# Side-chain swaps in an antibody Fv against a TraR/DksA family regulator

The target was a TraR/DksA family transcriptional regulator from Desulfovibrionaceae.

Target sequence: MNDADRDRMKRCLAEEMERCRAEIARLETTADPVAVDSAVGRLSRMDTLVNQGVSGQSLSKARRRLLLLDRALRNADYPGFGECVECGNPIPVKRLLLVPETEYCVHCAPE

Starting Fv, numbered sequentially along each chain: VH: QVQLVQSGAEVAKPGTSVKLSCKASGYPFTNFNIQWVKQRPGQGLEWIGTIKLSDGSIGYAQKFQGKATLTADKSSKTVYMHLSSLASEDSAVYYCARDRGPPGDYMAYWGQGTSVTVSS VL: DIVMTQSHLSMSTSLGDPVSITCKASQDVGTYVAWYQQKPGQSPRRLIYSDLPSRIGVPDRFTGSGAGTDFTFTISSVQAEDLAVYYCQQQKSDPLTFGGGTKLEIK

Predicted complex (target, then binder):
């Protein structure tokens, strides 16, 4: 990977990490225990409880993605960055721009 | 898929030498390095050295400098480790493993190991 | 050489319990630590690269954490098949030194 593509990927990773942090913060607000709802309405509390369940699953996925993005950024200066960990072939920069945390080419990627 | 198949067990006399092999398959051979690791009975893992198949460069742990010699045959996709001047402390299981270095695939795939027994 | 120290030679635990195995590096290795499982008579198997499991064939109950010099390998809920010796390895610089190993025993 040339220096220009490496710098582009570093910027992409930093941007995706910032978006991922914002999503985590949003989901943590939704996943917090419901504050005491002093008789205002059971429907409002029920909607919040359903959202907390969905947010908990999404929160776990977002936290895992942040770890993967962070690992990719930490590794961005190594010569092997952007190469598939399974076959060693280069991952096309177009694929890295779409899924910057990927360690696999399309042929080796798990579903 | 990715396989590393090592040669069979060796029994050798002190002062002699042995040559171990590690045949790779299921991946682009020159895209990765081959690492070698020693394990004495009931003991931990000890790194011996690496051979980079992309350019043929070789590195050894200081303890194994002069003891181990790594070579490769790209046509047969096989890496060899020659152990010289065998002594009782060389009795161990020897593993080969594939790696690429950071951020790569440090030793995710291992051979089955080759037992070397040095006996008088 | 960077020395990797696993302070516990063995640990005993019960099925379903969490367990953590520690590893200390003699100098800063960033996050470049791997964790291996070795069952009797078998080759080592890499479970953790840095802080996450490999995607293929490694259960989610295995995790790694740490940076700098202090590293932890955690099994969130121990299974019977987790009986093994566990090794840390620094991956920052040659020689790629291993810890001495920690044997996990299941009651």
């Amino acid at each position: 990977m040339n220096d220009a593509d490496r710098d582009r990927m570093k910027r992409c990773l930093a941007e995706e990490m910032e978006r991922c942090r914002a999503e985590i913060a949003r989901l943590e607000t939704t996943a917090d225990p419901v504050a005491v709802d002093s008789a205002v309405g059971r429907l409002s509390r029920m909607d919040t409880l359903v959202n907390q369940g969905v947010s908990g699953q999404s929160l776990s996925k977002a936290r895992r993605r942040l770890l993967l993005l962070d690992r990719a950024l930490r590794n961005a200066d190594y010569p092997g960055f952007g190469e598939c960990v399974e076959c060693g072939n280069p991952i096309p920069v177009k694929r890295l721009l779409l899924v910057p945390e990927t360690e696999y080419c399309v042929h080796c990627a798990p579903e | 898929q990715v396989q590393l198949v090592q040669s069979g067990a060796e029994v050798a006399k002190p002062g002699t030498s042995v040559k171990l092999s590690c045949k790779a398959s299921g991946y682009p051979f020159t895209n990765f390095n081959i690492q070698w690791v020693k394990q004495r009975p009931g003991q931990g893992l000890e790194w011996i050295g690496t051979i980079k198949l992309s350019d043929g460069s070789i590195g050894y742990a200081q303890k194994f400098q002069g003891k181990a010699t790594l070579t490769a045959d790209k046509s047969s996709k096989t890496v060899y480790m020659h152990l010289s001047s065998l002594a009782s402390e060389d009795s161990a299981v020897y593993y080969c493993a594939r790696d690429r270095g950071p951020p790569g695939d440090y030793m995710a795939y291992w051979g089955q190991g080759t037992s070397v027994t040095v006996s008088s | 050489d960077i020395v990797m120290t696993q302070s516990h030679l063995s640990m005993s635990t019960s099925l379903g319990d969490p367990v953590s195995i520690t590893c200390k590096a003699s100098q800063d290795v960033g996050t470049y630590v791997a964790w291996y499982q070795q069952k009797p008579g078998q080759s080592p198997r890499r479970l953790i690269y840095s802080d996450l499991p490999s995607r293929i064939g490694v259960p989610d109950r295995f995790t790694g954490s740490g940076a700098g010099t202090d590293f932890t390998f955690t099994i969130s809920s121990v299974q019977a098949e987790d009986l093994a010796v566990y090794y840390c390895q620094q991956q920052k610089s040659d020689p790629l030194t291993f810890g001495g190993g920690t044997k996990l025993e299941i009651k």

Every structure and binding outcome here was predicted, and none was measured.

## 1. VL S50G

The swap VL S50G left predicted affinity about the same. Ser50, in CDR-L2, had hydrogen-bonded to target Arg74, whereas glycine only grazed Arg71. That bond apparently contributed little, and the starting design remained the current lead.

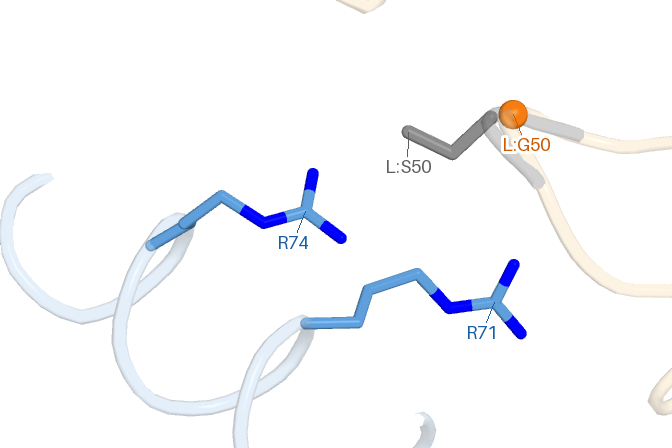
VL S50G near Arg71 and Arg74, with the old side chain gray, the new one orange and target residues blue. In every panel, a dashed line is a polar contact in that particular model; some don't hold up in repeat predictions, and the text doesn't count them.

## 2. VH R98L and VL I56V

VH R98L with VL I56V was predicted to impair binding. VH Arg98, in CDR-H3, had hydrogen-bonded to the backbone of target Val85 and Glu86, which a leucine side chain cannot do. VL Ile56 had no stable contact, making Arg98 the likelier loss, although the candidate could not be placed reliably.

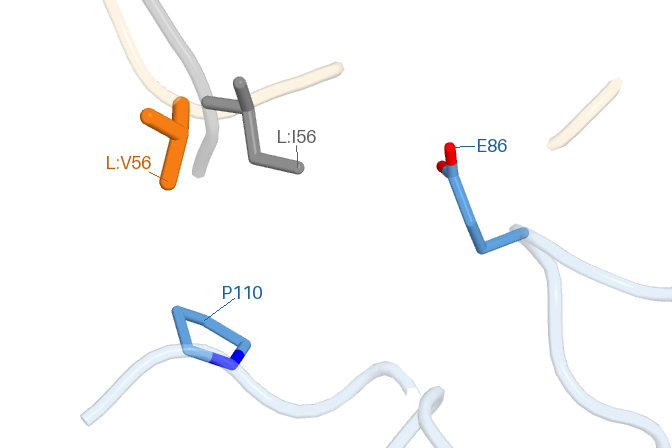
VL I56V overlaid on the earlier pose, with target Glu86 and Pro110.

## 3. VH R100D and VL Y49V

Predicted affinity fell sharply with VH R100D and VL Y49V. Aspartate put a negative charge where VH Arg100 had formed a salt bridge with target Glu83. Valine removed the framework tyrosine that lay against target Arg71 and hydrogen-bonded to Asn75. Either could have mattered, and no dependable pose emerged.

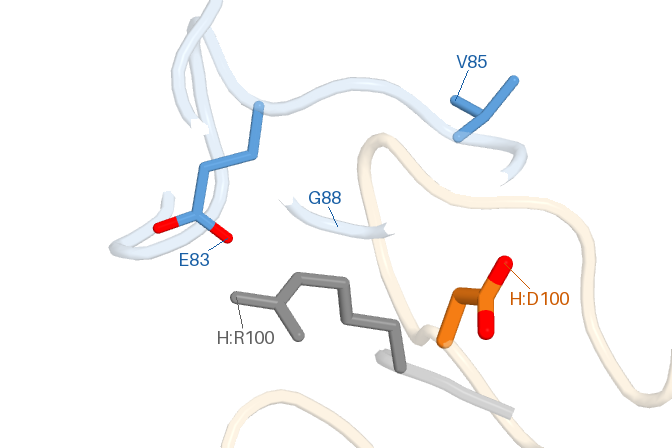
VH R100D with target Glu83, Val85 and Gly88.

## 4. VH P102S and VL R55V

Together, VH P102S and VL R55V were predicted to be harmless. Serine loosened the CDR-H3 proline's contact with target Tyr78. VL position 55 lost a marginal contact with target Tyr104, against which VL Ile56 now settled. These small shifts may have cancelled, and the current lead stayed.

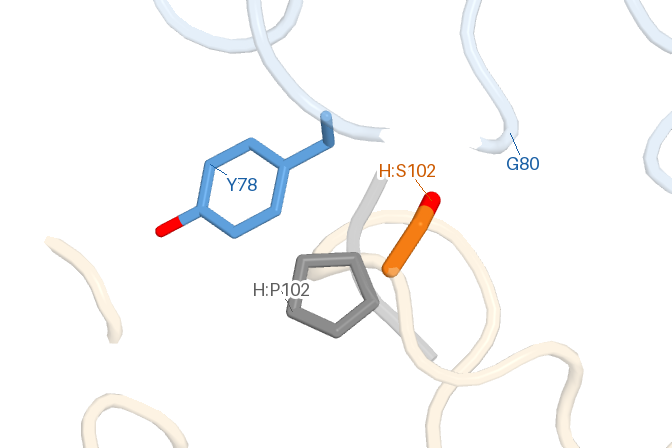
VH P102S with target Tyr78 and Gly80.

## 5. VH R98L and Y109M

The candidate carrying VH R98L and Y109M ranked worse. Both original residues had hydrogen-bonded to target Glu86, and Arg98 also to Val85. The pose was uncertain, but two nonpolar replacements would plausibly leave this loop short of hydrogen-bond donors.

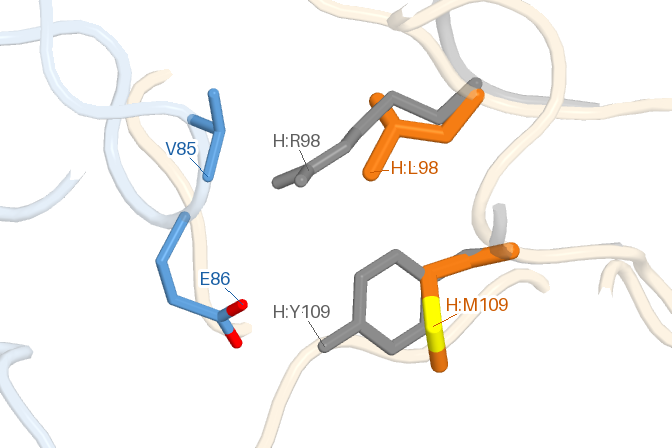
VH R98L and Y109M overlaid on the earlier pose, with target Val85 and Glu86.

## 6. VH F32S

VH F32S alone lowered predicted affinity. The CDR-H1 phenylalanine had rested against target Cys87 and Gly88. Serine was probably too small and polar to cover that surface, though no reliable pose was available to confirm this.

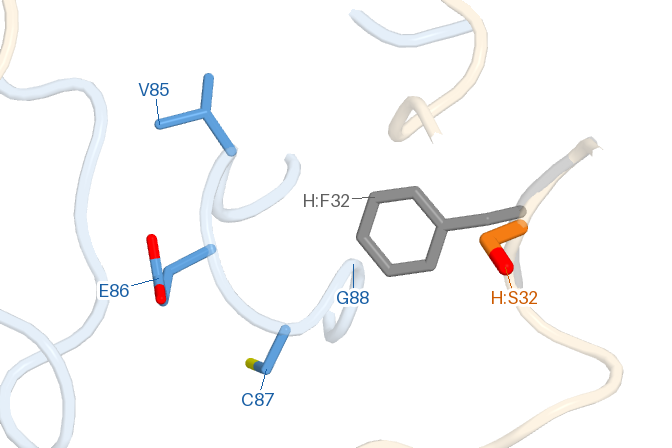
VH F32S overlaid on the earlier pose, with target Val85 through Gly88.

## 7. VH R100T, VH P102V and VL R55I

Combining VH R100T, VH P102V and VL R55I was predicted to be harmful. Threonine could not keep the salt bridge to target Glu83, and valine replaced the proline beside Tyr78. VL Arg55 had only brushed the target. With the pose unresolved, no single swap could be blamed.

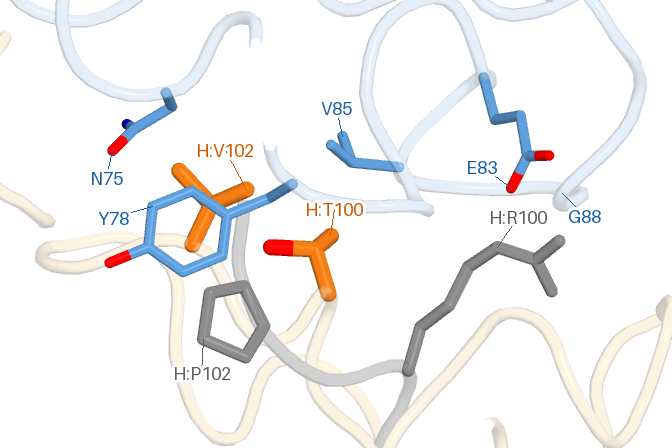
VH R100T and P102V with target Asn75, Tyr78, Glu83 and Val85.

## 8. VH R100Q, VL L52S and VL R55L

Predicted affinity was lower with VH R100Q, VL L52S and VL R55L. Glutamine removed a charge partner for target Glu83, while serine shortened a leucine that had nestled against Leu67, Leu68 and Arg71 on the target helix. Both losses were plausible causes, but the binding geometry remained uncertain.

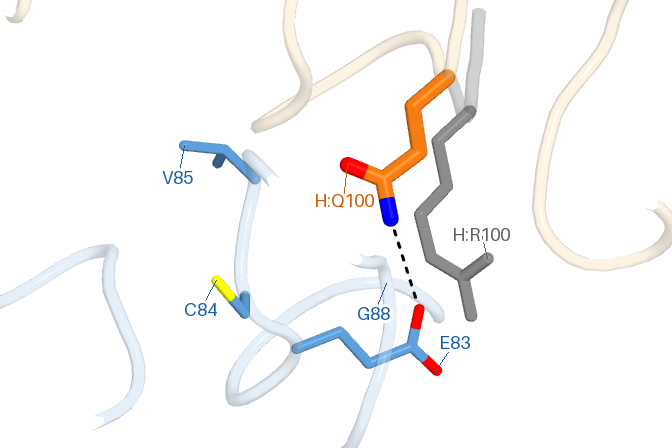
VH R100Q with target Glu83, Cys84, Val85 and Gly88.

## 9. VH N31K, VH R100F and VL S50D

VH N31K, VH R100F and VL S50D were jointly predicted to improve binding. In VH, Lys31 gave up the asparagine's hydrogen bonds to target Cys87 and Asn89, bonded to the Gly88 backbone and took over the Glu83 salt bridge. Phe100 lay against target Gly80 and Val85. Arginine at position 100 was thus dispensable, perhaps because Glu83 had a new partner.

VL Asp50 formed a salt bridge with target Arg71, while VL Asp51 lost its own with Arg74. No swap could be credited individually, and all three entered the current lead.

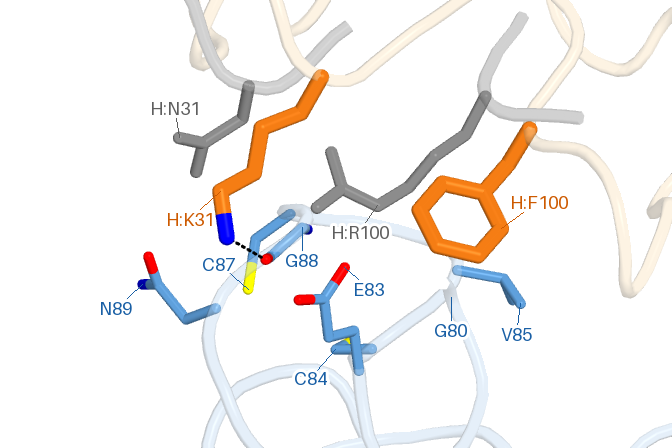
VH R100F and N31K with target Gly80, Glu83, Val85, Gly88 and Asn89.

## 10. VH P28I

Predicted affinity rose with VH P28I, which was carried forward. The CDR-H1 proline had simply rested on target Cys87. Isoleucine, which has the amide hydrogen that proline lacks, made a backbone-to-backbone hydrogen bond with Cys87 and contacted Gly88 and Asn89. These gains apparently outweighed the loss of two VL contacts with target Glu103.

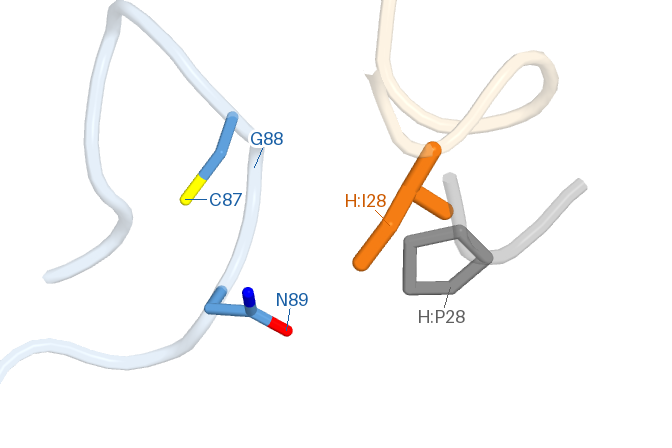
VH P28I with target Cys87, Gly88 and Asn89.

## 11. VH Y27H, VH F100L and VL Y32R

With VH Y27H, VH F100L and VL Y32R, the candidate ranked far worse. In VH, His27 lost the tyrosine's contact with target Cys87, and Leu100 kept Val85 but not Gly80 or Glu83. VL Arg32 lost the tyrosine's hydrogen bond to Arg74, possibly through charge repulsion. The pose shifted and the VH Ile28 backbone bond disappeared.

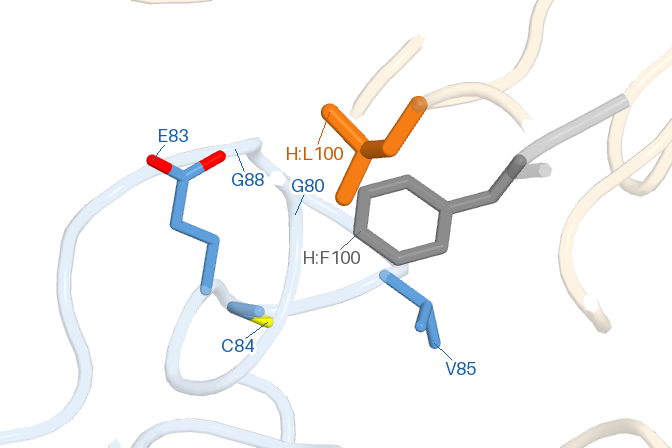
VH F100L with target Gly80, Glu83 and Val85.

## 12. VH P102L and VL R55I

The pair VH P102L and VL R55I was predicted to be helpful and joined the current lead. VH Leu102 reached target Asn75 and Val85 as well as Tyr78. VL Ile55 lost the arginine's contact with Pro110 and only skimmed Arg64. Broader packing by leucine seemed the likelier cause, although it was not tested alone.

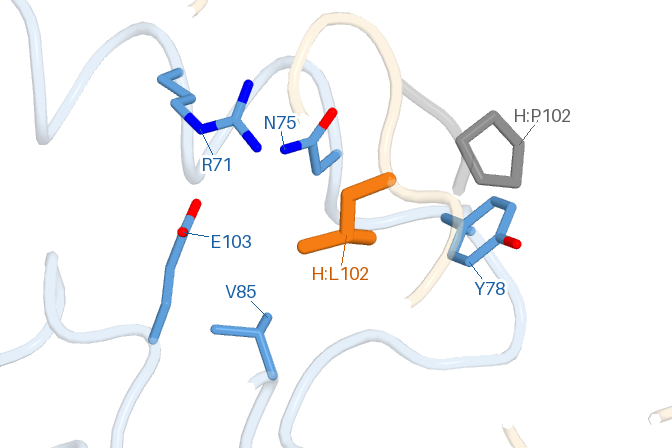
VH P102L with target Asn75, Tyr78 and Val85.

## 13. VH F32E and G101K

VH F32E with G101K was predicted to impair binding severely. Glutamate brought a negative charge near target Glu86, replacing a ring that had covered Val85 through Gly88. Lysine may have strained CDR-H3, where the glycine backbone had bonded to target Tyr78. No trustworthy pose was obtained.

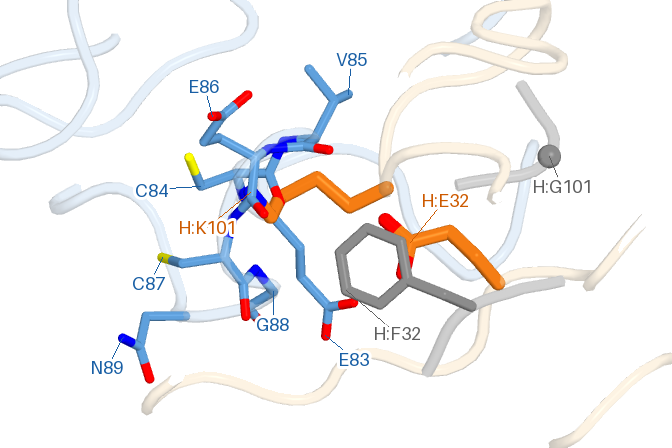
VH F32E and G101K overlaid on the earlier pose, with target Glu83 through Asn89.

## 14. VL T31K and D51E

Predicted affinity fell after VL T31K and D51E. Neither original residue had engaged the target firmly, and both replacements merely grazed target Leu67. Contacts elsewhere were both gained and lost, leaving the decline without a clear explanation.

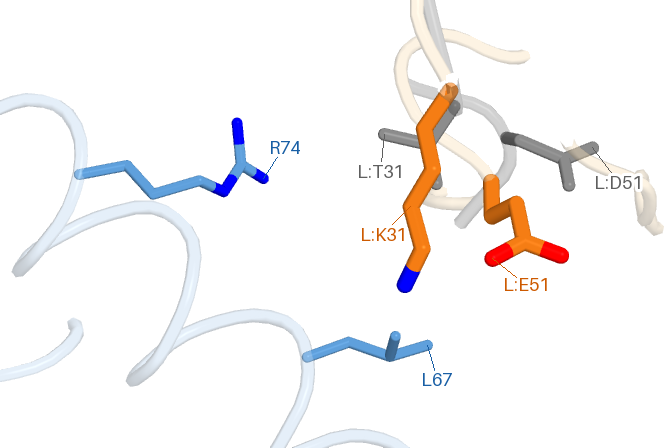
VL T31K and D51E with target Leu67 and Arg74.

## 15. VH R98Y and VL I56V

VH R98Y plus VL I56V gave much lower predicted affinity. A bulky, neutral tyrosine probably could not reproduce the arginine's bonds to the target Val85 and Glu86 backbone. Valine also trimmed VL Ile56, which by now touched target Pro110. The candidate's placement was unreliable.

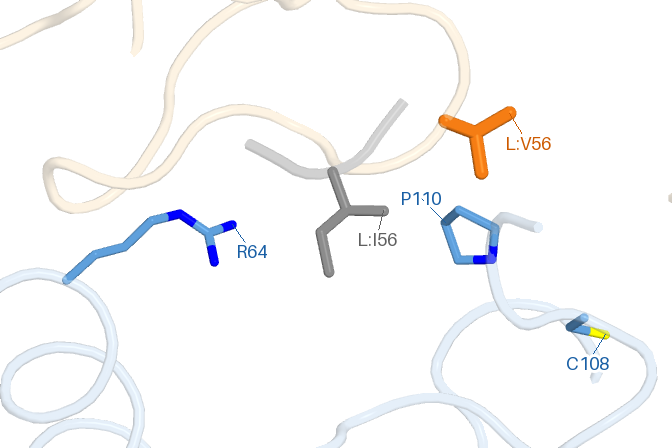
VL I56V overlaid on the earlier pose, with target Arg64, Cys108 and Pro110.

## 16. VL Y32P and L52K

The swaps VL Y32P and L52K were predicted to be harmful. Proline lost the tyrosine's hydrogen bond to target Arg74, and lysine lost the leucine's contact with Leu68. Neither found another partner, and lysine was probably ill suited to this arginine-rich helix.

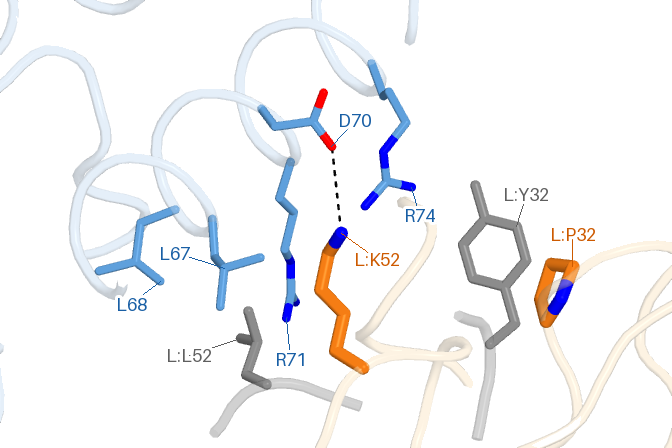
VL L52K and Y32P with target Leu67, Leu68, Arg71 and Arg74.

## 17. VH F32W

VH F32W ranked far worse. Tryptophan still covered target Val85 through Gly88, but VH Lys31 lost its bond to Gly88, VH Phe100 its contact with Glu83, and VH Pro103 its backbone bond to Arg71. The larger ring may have displaced its neighbors, suggesting a site closely fitted to phenylalanine.

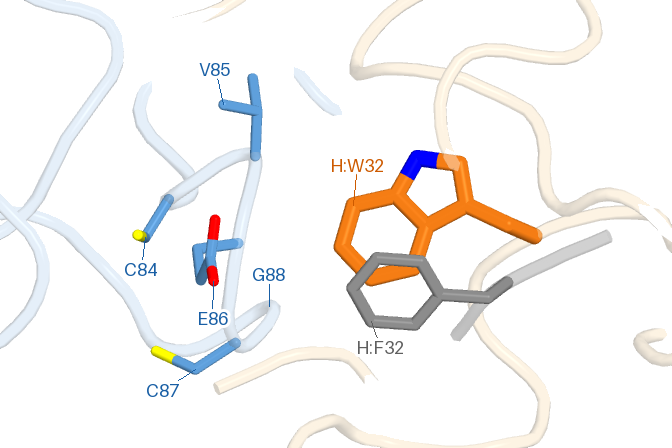
VH F32W with target Cys84 through Gly88.

## 18. VH R98K and D105S

VH R98K with D105S raised predicted affinity, and both were retained. Lys98 kept a positive charge and the bond to the target Glu86 backbone, but not that to Val85. In CDR-H3, Ser105 exchanged a salt bridge with target Arg71 for a hydrogen bond and removed a negative charge near Glu103. Relief of that repulsion may have helped, though the swaps were not separated.

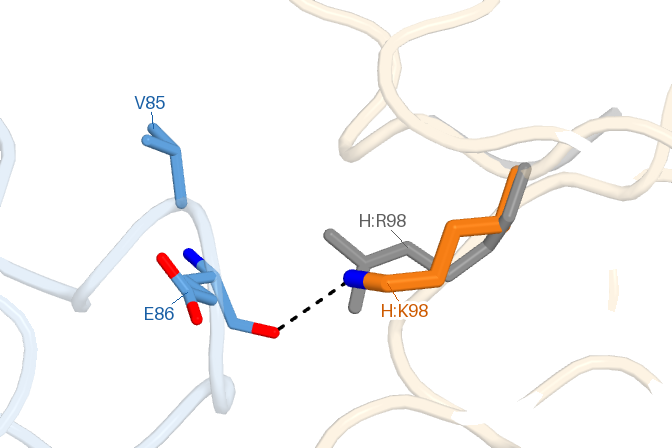
VH R98K with target Val85 and Glu86.

## Final design and target preferences

Candidate 18 was the best overall, ranking far better than the start, with a confidently predicted interface. It carried VH P28I, N31K, R98K, R100F, P102L and D105S, and VL S50D and R55I.

Final sequence: VH: QVQLVQSGAEVAKPGTSVKLSCKASGYIFTKFNIQWVKQRPGQGLEWIGTIKLSDGSIGYAQKFQGKATLTADKSSKTVYMHLSSLASEDSAVYYCAKDFGLPGSYMAYWGQGTSVTVSS VL: DIVMTQSHLSMSTSLGDPVSITCKASQDVGTYVAWYQQKPGQSPRRLIYDDLPSIIGVPDRFTGSGAGTDFTFTISSVQAEDLAVYYCQQQKSDPLTFGGGTKLEIK

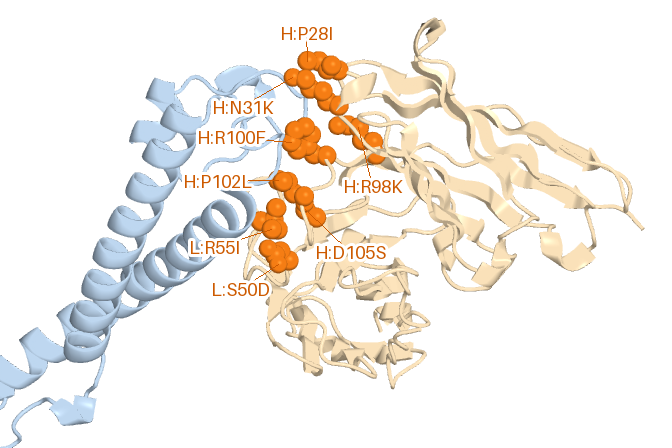
The final complex, with the target pale blue, the binder pale orange and side chains that differ from the start as orange spheres.

Along the target loop from Glu83 to Asn89, the predictions favored positive charge and close packing. VH Lys31 paired with Glu83, and a basic residue at VH 98 bonded to the Glu86 backbone. VH Ile28 offered a backbone bond to Cys87, and VH Phe32 covered the loop. The stretch from Asn75 to Val85 suited large hydrophobic side chains, namely VH Phe100 and Leu102.

On the target helix, the favored design met Arg71 and Arg74 with acidic VL Asp50, and Arg71 also with VL Tyr49 and neutral VH Ser105. Leu67 and Leu68 were matched by hydrophobic VL Leu52.

The predictions argued most directly against serine or tryptophan at VH 32. Evidence from combined swaps also disfavored leucine or tyrosine at VH 98, acids facing Glu83 or Glu86, polar residues at VL 52, and loss of VL Tyr32 or Tyr49.